Client: A glycine, with no side chain to offer, sits amid the greasy residues of this site. The target is a response regulatory domain-containing protein from Bacillales: MYKVVIADDRSIVREGLHILLQSCGDYTVAGEAADGNEAIAQSLALAPDLLLTDLKMPGTSIIEGARSLKDTYPAMKIIILTAFDESEDIYRAIKAGVDGYLMKDTSPEVILSTIEDVMKGATCFQPKENSYDEPVLRRALL

My starting design is an 82-residue minibinder: MSESERRAREALERFERTIAESAPDDPYVDGFARLMFAFLERMIDKAAAAGDERLLRALLEFADRAIRVYQEHRRRAREARQ

Computed backbone of the complex, before any changes:
Amino acid sequence: MYKVVIADDRSIVREGLHILLQSCGDYTVAGEAADGNEAIAQSLALAPDLLLTDLKMPGTSIIEGARSLKDTYPAMKIIILTAFDESEDIYRAIKAGVDGYLMKDTSPEVILSTIEDVMKGATCFQPKENSYDEPVLRRALL
Amino acid sequence: MSESERRAREALERFERTIAESAPDDPYVDGFARLMFAFLERMIDKAAAAGDERLLRALLEFADRAIRVYQEHRRRAREARQ
């Protein structure tokens, strides 16, 4: 049973993540956050196995917070779900130690399989639907 | 009641509450509903594969409720447009 902190500034998105995680039975939501400050504070306090977070939230940058979290808890996994489709955000996330990066409109099956792969030690970056045409992950890892 | 049925009921109640609290023009409701239907479909497939007829019947009822709640939301959204 993996402990998860979910972070997004819109409550309906957090409710959707609850439903998504309930479908597996392998995850429990240990905390919720509505901004970057709460996301970092909850993750430091609760030491979750996974932080599942939006990129664009009020408060502290998740990119900068990820470095601090990884310094404190090297085993913590961090997955970004974003509405924005920018390749440069992927590069910054990789440099910060983020383990996964997905679009919010990704299918529930792909989100769940990505979480599963990341928890097993993979790094998964799929920023948009047509990323199949471009191996963005390979370029970002250079 | 099984653990799977309890989880599904809790998810449905969360769905119903969240939709009821959402504005008719909330742009996130369609994506939220997609997650709920994917959840129910996954649970239904598992129950059918396991031959769990009691759970399958409950999940089909939950799916009907989720559909009706979503259809009512879409009706409200259409009416809010003048």
């Amino acid at each position: 049973m993996y402990k998860v902190v979910i972070a997004d500034d819109r409550s309906i998105v957090r409710e959707g993540l609850h439903i998504l995680l309930q479908s597996c039975g392998d995850y429990t939501v240990a905390g919720e956050a509505a901004d970057g400050n709460e996301a970092i504070a909850q993750s430091l306090a609760l030491a979750p196995d996974l932080l599942l977070t939006d990129l664009k939230m009020p408060g502290t940058s998740i990119i900068e917070g990820a470095r601090s979290l990884k310094d404190t808890y090297p085993a913590m996994k961090i997955i970004i779900l974003t509405a924005f489709d920018e390749s440069e955000d992927i590069y910054r996330a990789i440099k910060a130690g983020v383990d996964g990066y997905l679009m919010k409109d990704t299918s529930p099956e792909v989100i769940l399989s990505t979480i599963e792969d990341v928890m097993k030690g993979a790094t998964c970056f799929q920023p948009k639907e047509n990323s199949y045409d471009e191996p963005v992950l390979r370029r970002a890892l250079l | 009641m099984s653990e799977s049925e309890r989880r599904a009921r809790e998810a449905l109640e969360r769905f119903e509450r969240t939709i009821a609290e959402s504005a008719p023009d909330d742009p996130y409701v369609d994506g939220f509903a997609r997650l709920m239907f994917a959840f129910l479909e996954r649970m239904i497939d598992k129950a059918a594969a396991a031959g769990d007829e009691r759970l399958l019947r409950a999940l089909l009822e939950f799916a009907d409720r989720a559909i009706r709640v979503y259809q009512e939301h879409r009706r409200r959204a259409r009416e809010a447009r003048q």

How do they meet?

Consultant: The binder's second helix lays Phe32 and Leu35 over that glycine, the target's Gly16, while its first helix reaches the target's Glu15, His18 and Gln22. All structures and binding outcomes here are computed, and none has been checked by experiment.

Client: With that design as the reference, do Arg7 to His, Phe32 to Tyr, Met43 to Phe and Lys46 to His favour or disfavour binding?

Consultant: They strongly disfavour predicted binding, leaving no reliable pose. In the reference, Arg7 hydrogen-bonds to the backbone of the target's Gln22, and Phe32 covers its Ile12, Glu15, Gly16 and Ile19. Burying a hydroxyl there may be costly, though the other replacements could also contribute.

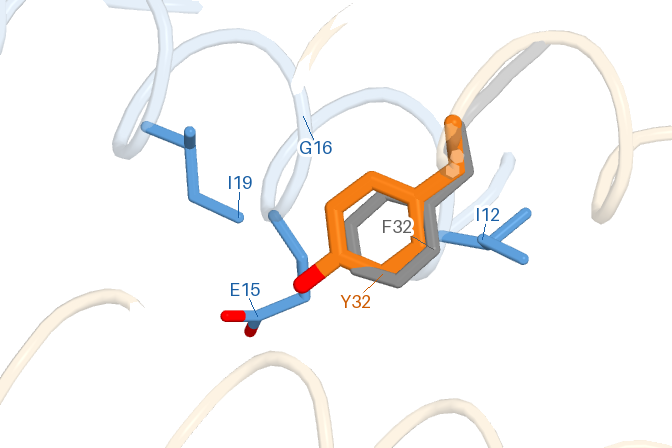
Phe32 to Tyr, overlaid on the reference pose by target Ile12, Glu15, Gly16 and Ile19, with the old side chain gray, the new orange and the target blue. Throughout, dashed lines are the polar contacts of just the one model drawn; the description keeps to bonds found in a majority of the models.

Client: Say we engineer Glu10 to Lys, Phe15 to Leu, Tyr28 to Phe and Phe39 to Met. Gain, loss or no real change?

Consultant: A large predicted loss, with placement uncertain. Glu10 and Phe15 only graze the target, but Tyr28 rests on its Arg10, Ile12 and Val13, and Phe39 on its Ile19, Gln22 and Ser23. Losing a hydroxyl at one and a flat ring at the other may loosen both ends of the interface.

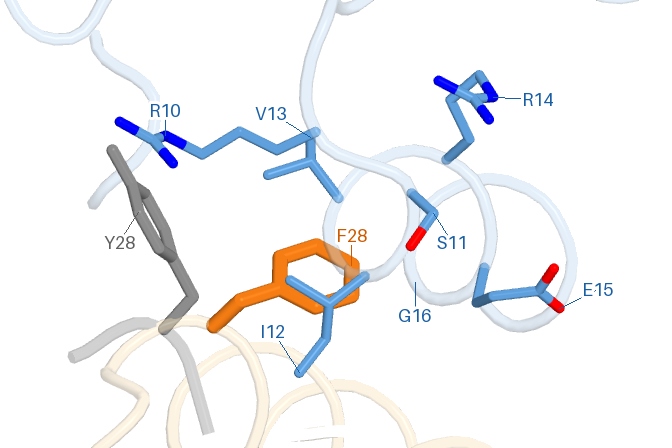
Tyr28 to Phe, overlaid beside target Arg10, Ile12 and Val13.

Client: Is binding preserved with Arg7 to Val and Phe32 to Ser?

Consultant: No, it is predicted to fall sharply, and no dependable complex emerges. Valine's side chain cannot hydrogen-bond to the target's Gln22, and serine is probably too small and polar to cover its Gly16.

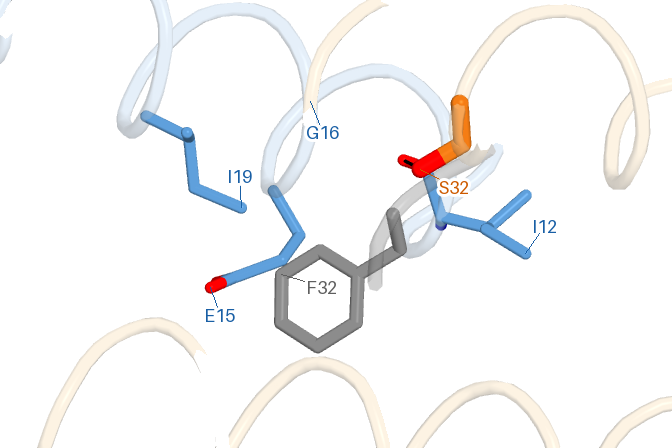
Phe32 to Ser near target Ile12, Glu15, Gly16 and Ile19.

Client: Does the mutant with Arg14 to Ser and Val29 to Gly outperform the reference?

Consultant: No, it is modelled as far weaker, without a settled pose. Arg14 lies against the target's His18 and forms a salt bridge with its Glu15, which serine cannot do. Glycine gives up the side chain that meets the target's Ile12 and may destabilise the second helix.

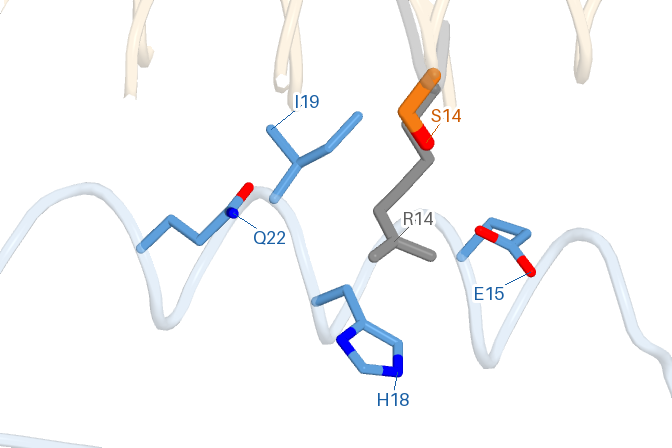
Arg14 to Ser, overlaid by target Glu15 and His18.

Client: Which way does affinity move with Arg14 to Asn and Arg34 to Leu?

Consultant: Steeply downward in the prediction, with no trustworthy docking. Arg34 has no steady target contact here, so suspicion falls on position 14, where short, neutral asparagine cannot supply the salt bridge.

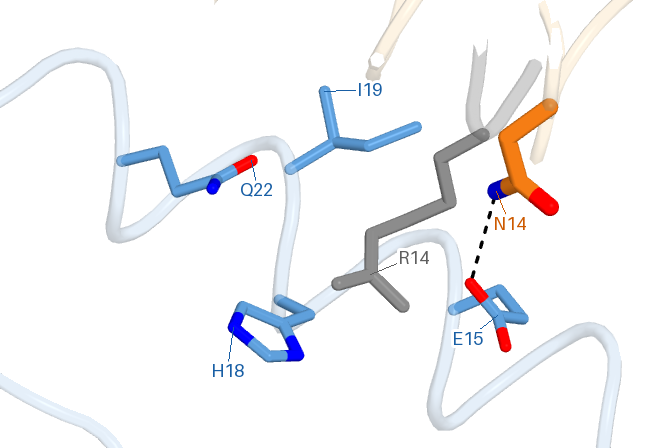
Arg14 to Asn near target Glu15 and His18.

Client: Do Phe32 to Gln, Ala33 to Gly, Leu35 to Gln and Phe39 to Ile favour or disfavour binding?

Consultant: They heavily disfavour modelled binding, and the binder finds no clear seat. Polar amides replace the hydrophobic cover over the target's Gly16 and Pro108, probably a poor trade for the water they must shed. Position 39 also loses its ring.

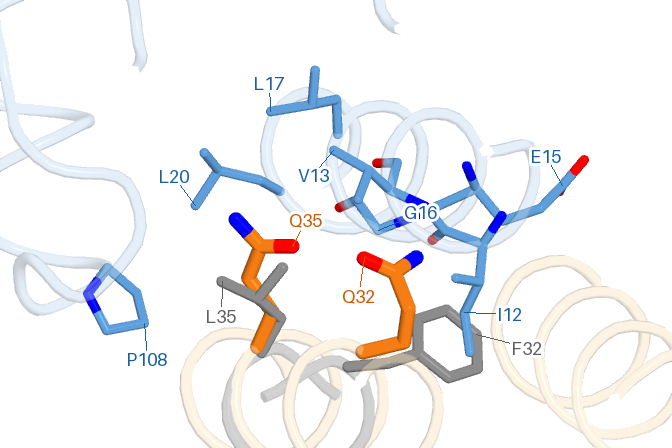
Phe32 to Gln and Leu35 to Gln, overlaid by target Ile12, Gly16 and Pro108.

Client: Arg14 to Gln with Val29 to His: gain, loss or neither?

Consultant: A large computed loss, with the pose unresolved. Glutamine is longer than asparagine but still has no charge for the target's Glu15. Histidine may also fit poorly where valine meets the target's Ile12.

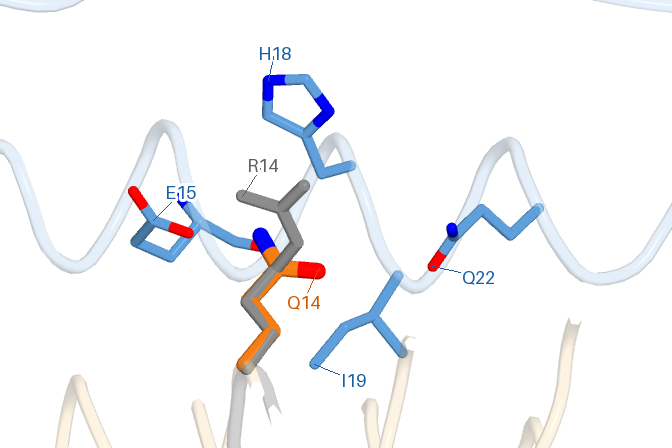
Arg14 to Gln, overlaid by target Glu15 and His18.

Client: Does binding survive Arg7 to Phe and Lys46 to Met?

Consultant: No, predicted binding is greatly reduced and the arrangement is doubtful. Arg7 reaches the backbone of the target's Gln22, while Lys46 brushes its Ser23. Neither new side chain can donate a hydrogen bond, which this edge may need.

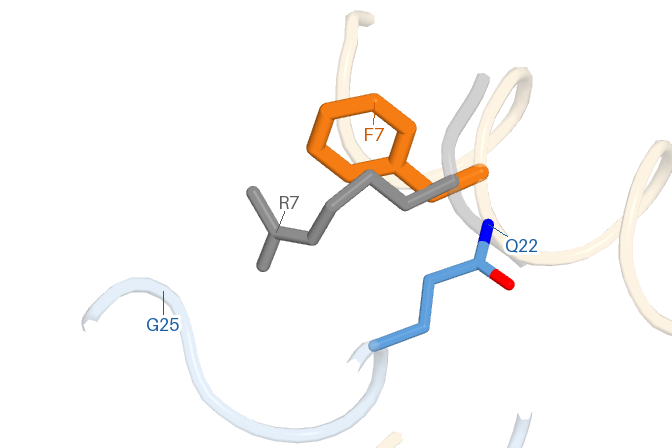
Arg7 to Phe near target Gln22 and Gly25.

Client: Does Glu10 to Met with Tyr28 to His beat the reference?

Consultant: No, it underperforms in the prediction. Met10 skims the target's Gln22 just as glutamate does. His28 gains a hydrogen bond to the target's Arg10 and keeps Ile12, but loses Val13, so the smaller ring may give up more than it earns.

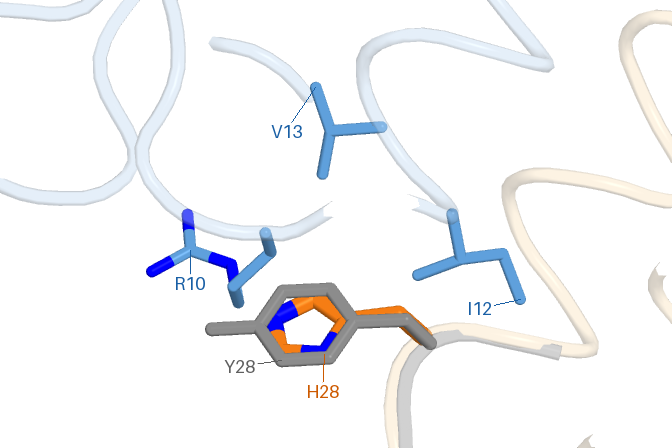
Tyr28 to His beside target Arg10, Ile12 and Val13.

Client: Where does affinity go with Phe15 to Met and Arg42 to Gln?

Consultant: Far down, as modelled, with no convincing pose. Phe15 only grazes the target's Ile19, and Arg42 its Ser23 and Leu112. Such light contacts don't explain the drop.

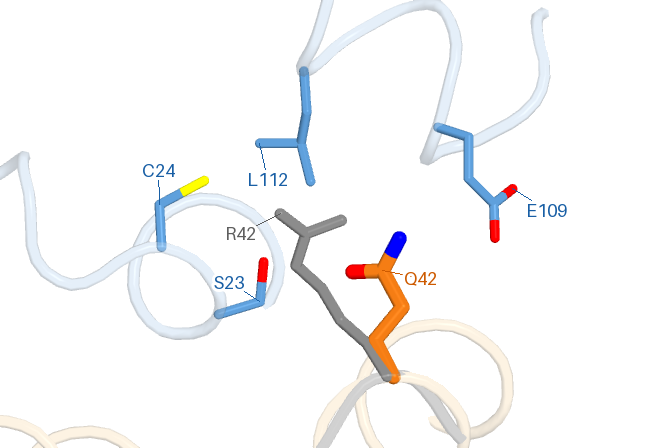
Arg42 to Gln, overlaid near target Ser23 and Leu112.

Client: Are Ser4 to Glu, Ala23 to Pro, Leu60 to Gly and Gln71 to Glu favourable or unfavourable?

Consultant: Favourable for predicted binding, so this mutant becomes the reference. Position 4 is in the first helix, 23 in a loop, and 60 and 71 in the third helix. None steadily touches the target before or after, so contacts offer no explanation. Proline might stiffen the loop, but that is conjecture.

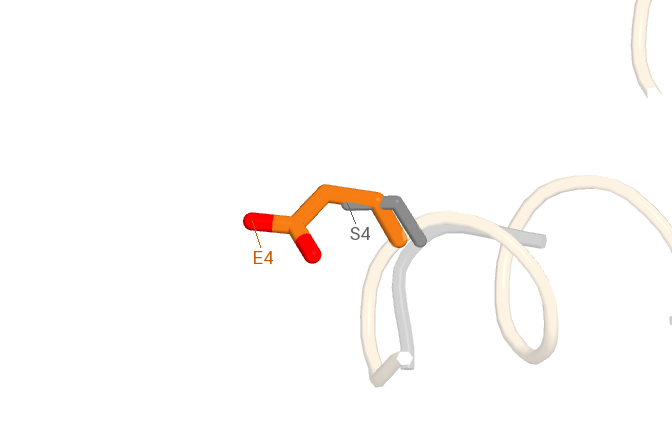
Ser4 to Glu, with no target residue close enough to draw.

Client: Say we add Leu35 to Phe and Leu59 to Ile. Gain, loss or no real change?

Consultant: A predicted gain, and both are carried forward. Leu35 meets the target's Gly16 and Pro108, while phenylalanine also reaches its Leu17, Leu20 and Ile111. The ring plausibly fills the hydrophobic hollow beside the glycine, although Ile59, away from the interface, could contribute. The binder's Tyr28 also gains a hydrogen bond to the target's Arg10, and Arg42 settles against its Leu112.

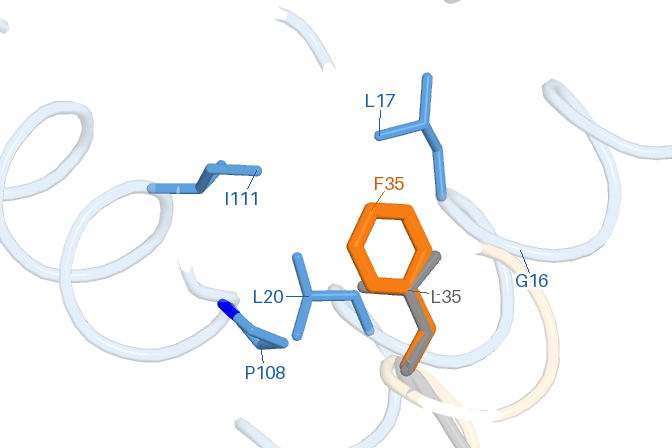
Leu35 to Phe, with the old binder overlaid on the new pose, among target Gly16, Leu17, Leu20, Pro108 and Ile111.

Client: Is binding preserved with Arg14 to Leu, Asp26 to Trp, Phe35 to Glu and Leu40 to Ile?

Consultant: No, it is expected to drop severely, with no credible pose. Arg14 now hydrogen-bonds to the target's His18 besides pairing with its Glu15, and leucine can do neither. Glutamate meanwhile offers a charge to the hydrophobic hollow. Asp26 and Leu40 have little or no target contact to lose.

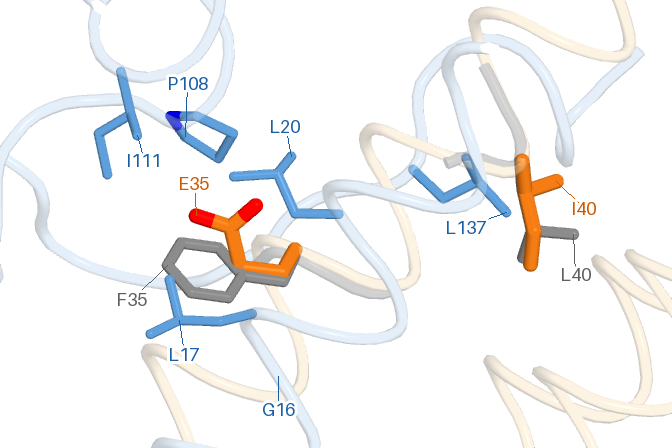
Phe35 to Glu and Leu40 to Ile, overlaid near target Gly16, Leu17, Leu20, Pro108 and Ile111.

Client: Does Glu41 to Arg with Ala58 to Lys outperform the reference?

Consultant: Yes, it is predicted to, and it takes over as the reference. Glu41 has no steady contact, whereas Arg41 just brushes the target's Glu109, and position 58 stays clear of the target. Replacing a negative charge with a positive one near that glutamate may help, but so faint a contact is thin evidence.

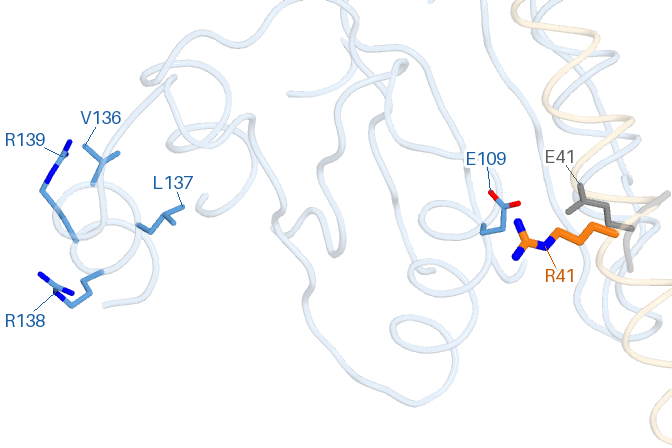
Glu41 to Arg near target Glu109.

Client: Which direction does affinity take with Arg14 to Glu, Thr18 to Ala, Ala38 to Lys and Phe62 to Ala?

Consultant: Sharply downward by computation, and the binder cannot be placed with confidence. Glu14 probably repels the target's Glu15. Alanine shrinks the side chain lying on the target's Ile12, lysine may crowd its Pro108, and losing Phe62 could weaken the binder's own fold.

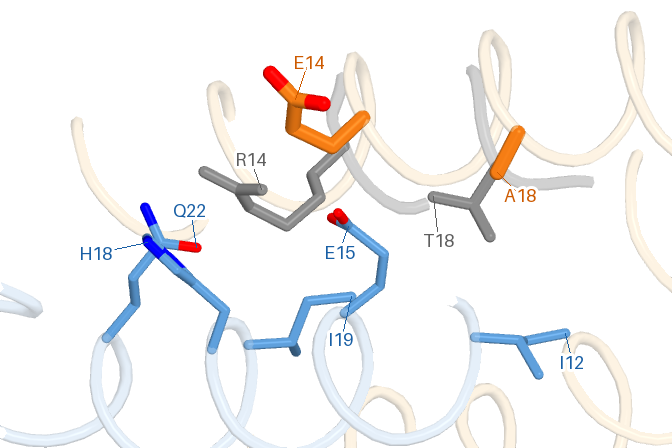
Arg14 to Glu and Thr18 to Ala, overlaid by target Ile12, Glu15 and His18.

Client: Do Thr18 to Arg and Phe32 to Val favour or disfavour binding?

Consultant: They strongly disfavour it in the prediction. Arg18 keeps the target's Ile12 and Glu15 and adds a hydrogen bond to its Ser11. The binder's Arg34 also bonds to the backbone of the target's Thr106, and Tyr28 regains its Val13. But Val32 loses the target's Glu15 and Ile19, suggesting that peripheral gains cannot repay a gap at the centre.

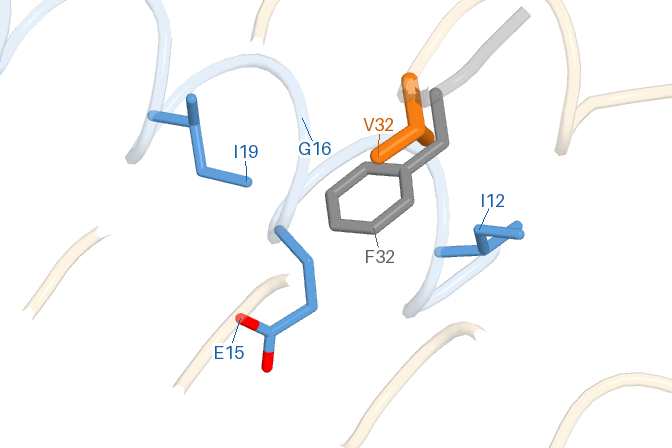
Phe32 to Val by target Ile12, Glu15, Gly16 and Ile19.

Client: Tyr28 to Glu with Phe35 to Glu: gain, loss or neither?

Consultant: A large predicted loss. Glu28 trades tyrosine's hydrogen bond for a salt bridge with the target's Arg10, and the binder's Asp26 forms another. Glu35, however, keeps only the target's Gly16, losing Leu17, Leu20, Pro108 and Ile111. The salt bridges apparently cannot make up for that hydrophobic packing.

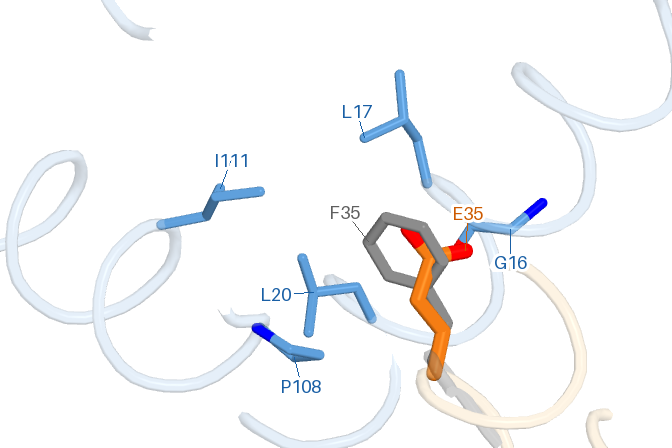
Phe35 to Glu near target Gly16, Leu17, Leu20, Pro108 and Ile111.

Client: Which design comes out best overall?

Consultant: The one carrying Ser4 to Glu, Ala23 to Pro, Leu35 to Phe, Glu41 to Arg, Ala58 to Lys, Leu59 to Ile, Leu60 to Gly and Gln71 to Glu. It has a confidently modelled interface and is predicted to bind far better than the start: MSEEERRAREALERFERTIAESPPDDPYVDGFARFMFAFLRRMIDKAAAAGDERLLRKIGEFADRAIRVYEEHRRRAREARQ

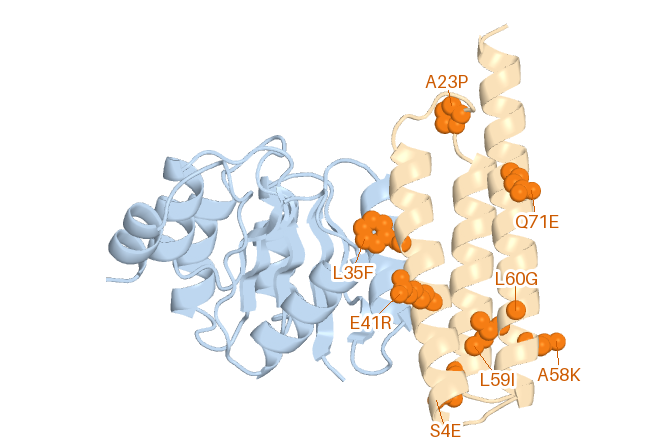
The final complex, with the target pale blue, the binder pale orange and side chains that differ from the start as orange spheres.

Client: What does this target want from a binder?

Consultant: Replacements always come in groups here, so individual roles are inferred. The predictions favour large, nonpolar rings along the second helix: Phe32 over the target's Ile12, Gly16 and Ile19, Phe35 among its Leu17, Leu20, Pro108 and Ile111, and Phe39 against its Ile19, Gln22 and Ser23. Compact Thr18 and Val29 flank the target's Ile12, and Ala38 meets its Pro108.

At the rim, they favour Tyr28 against the target's Arg10, and long, positive side chains elsewhere. Arg14 engages the target's Glu15 and His18, Arg42 pairs with its Glu116, and Arg7 and Lys46 bond to the backbone of its Gln22 and Ser23 respectively. They argue against removing the positive charge at 14, putting small or polar residues at 32, placing polar or charged ones at 35, and trading central packing for polar contacts at the edge.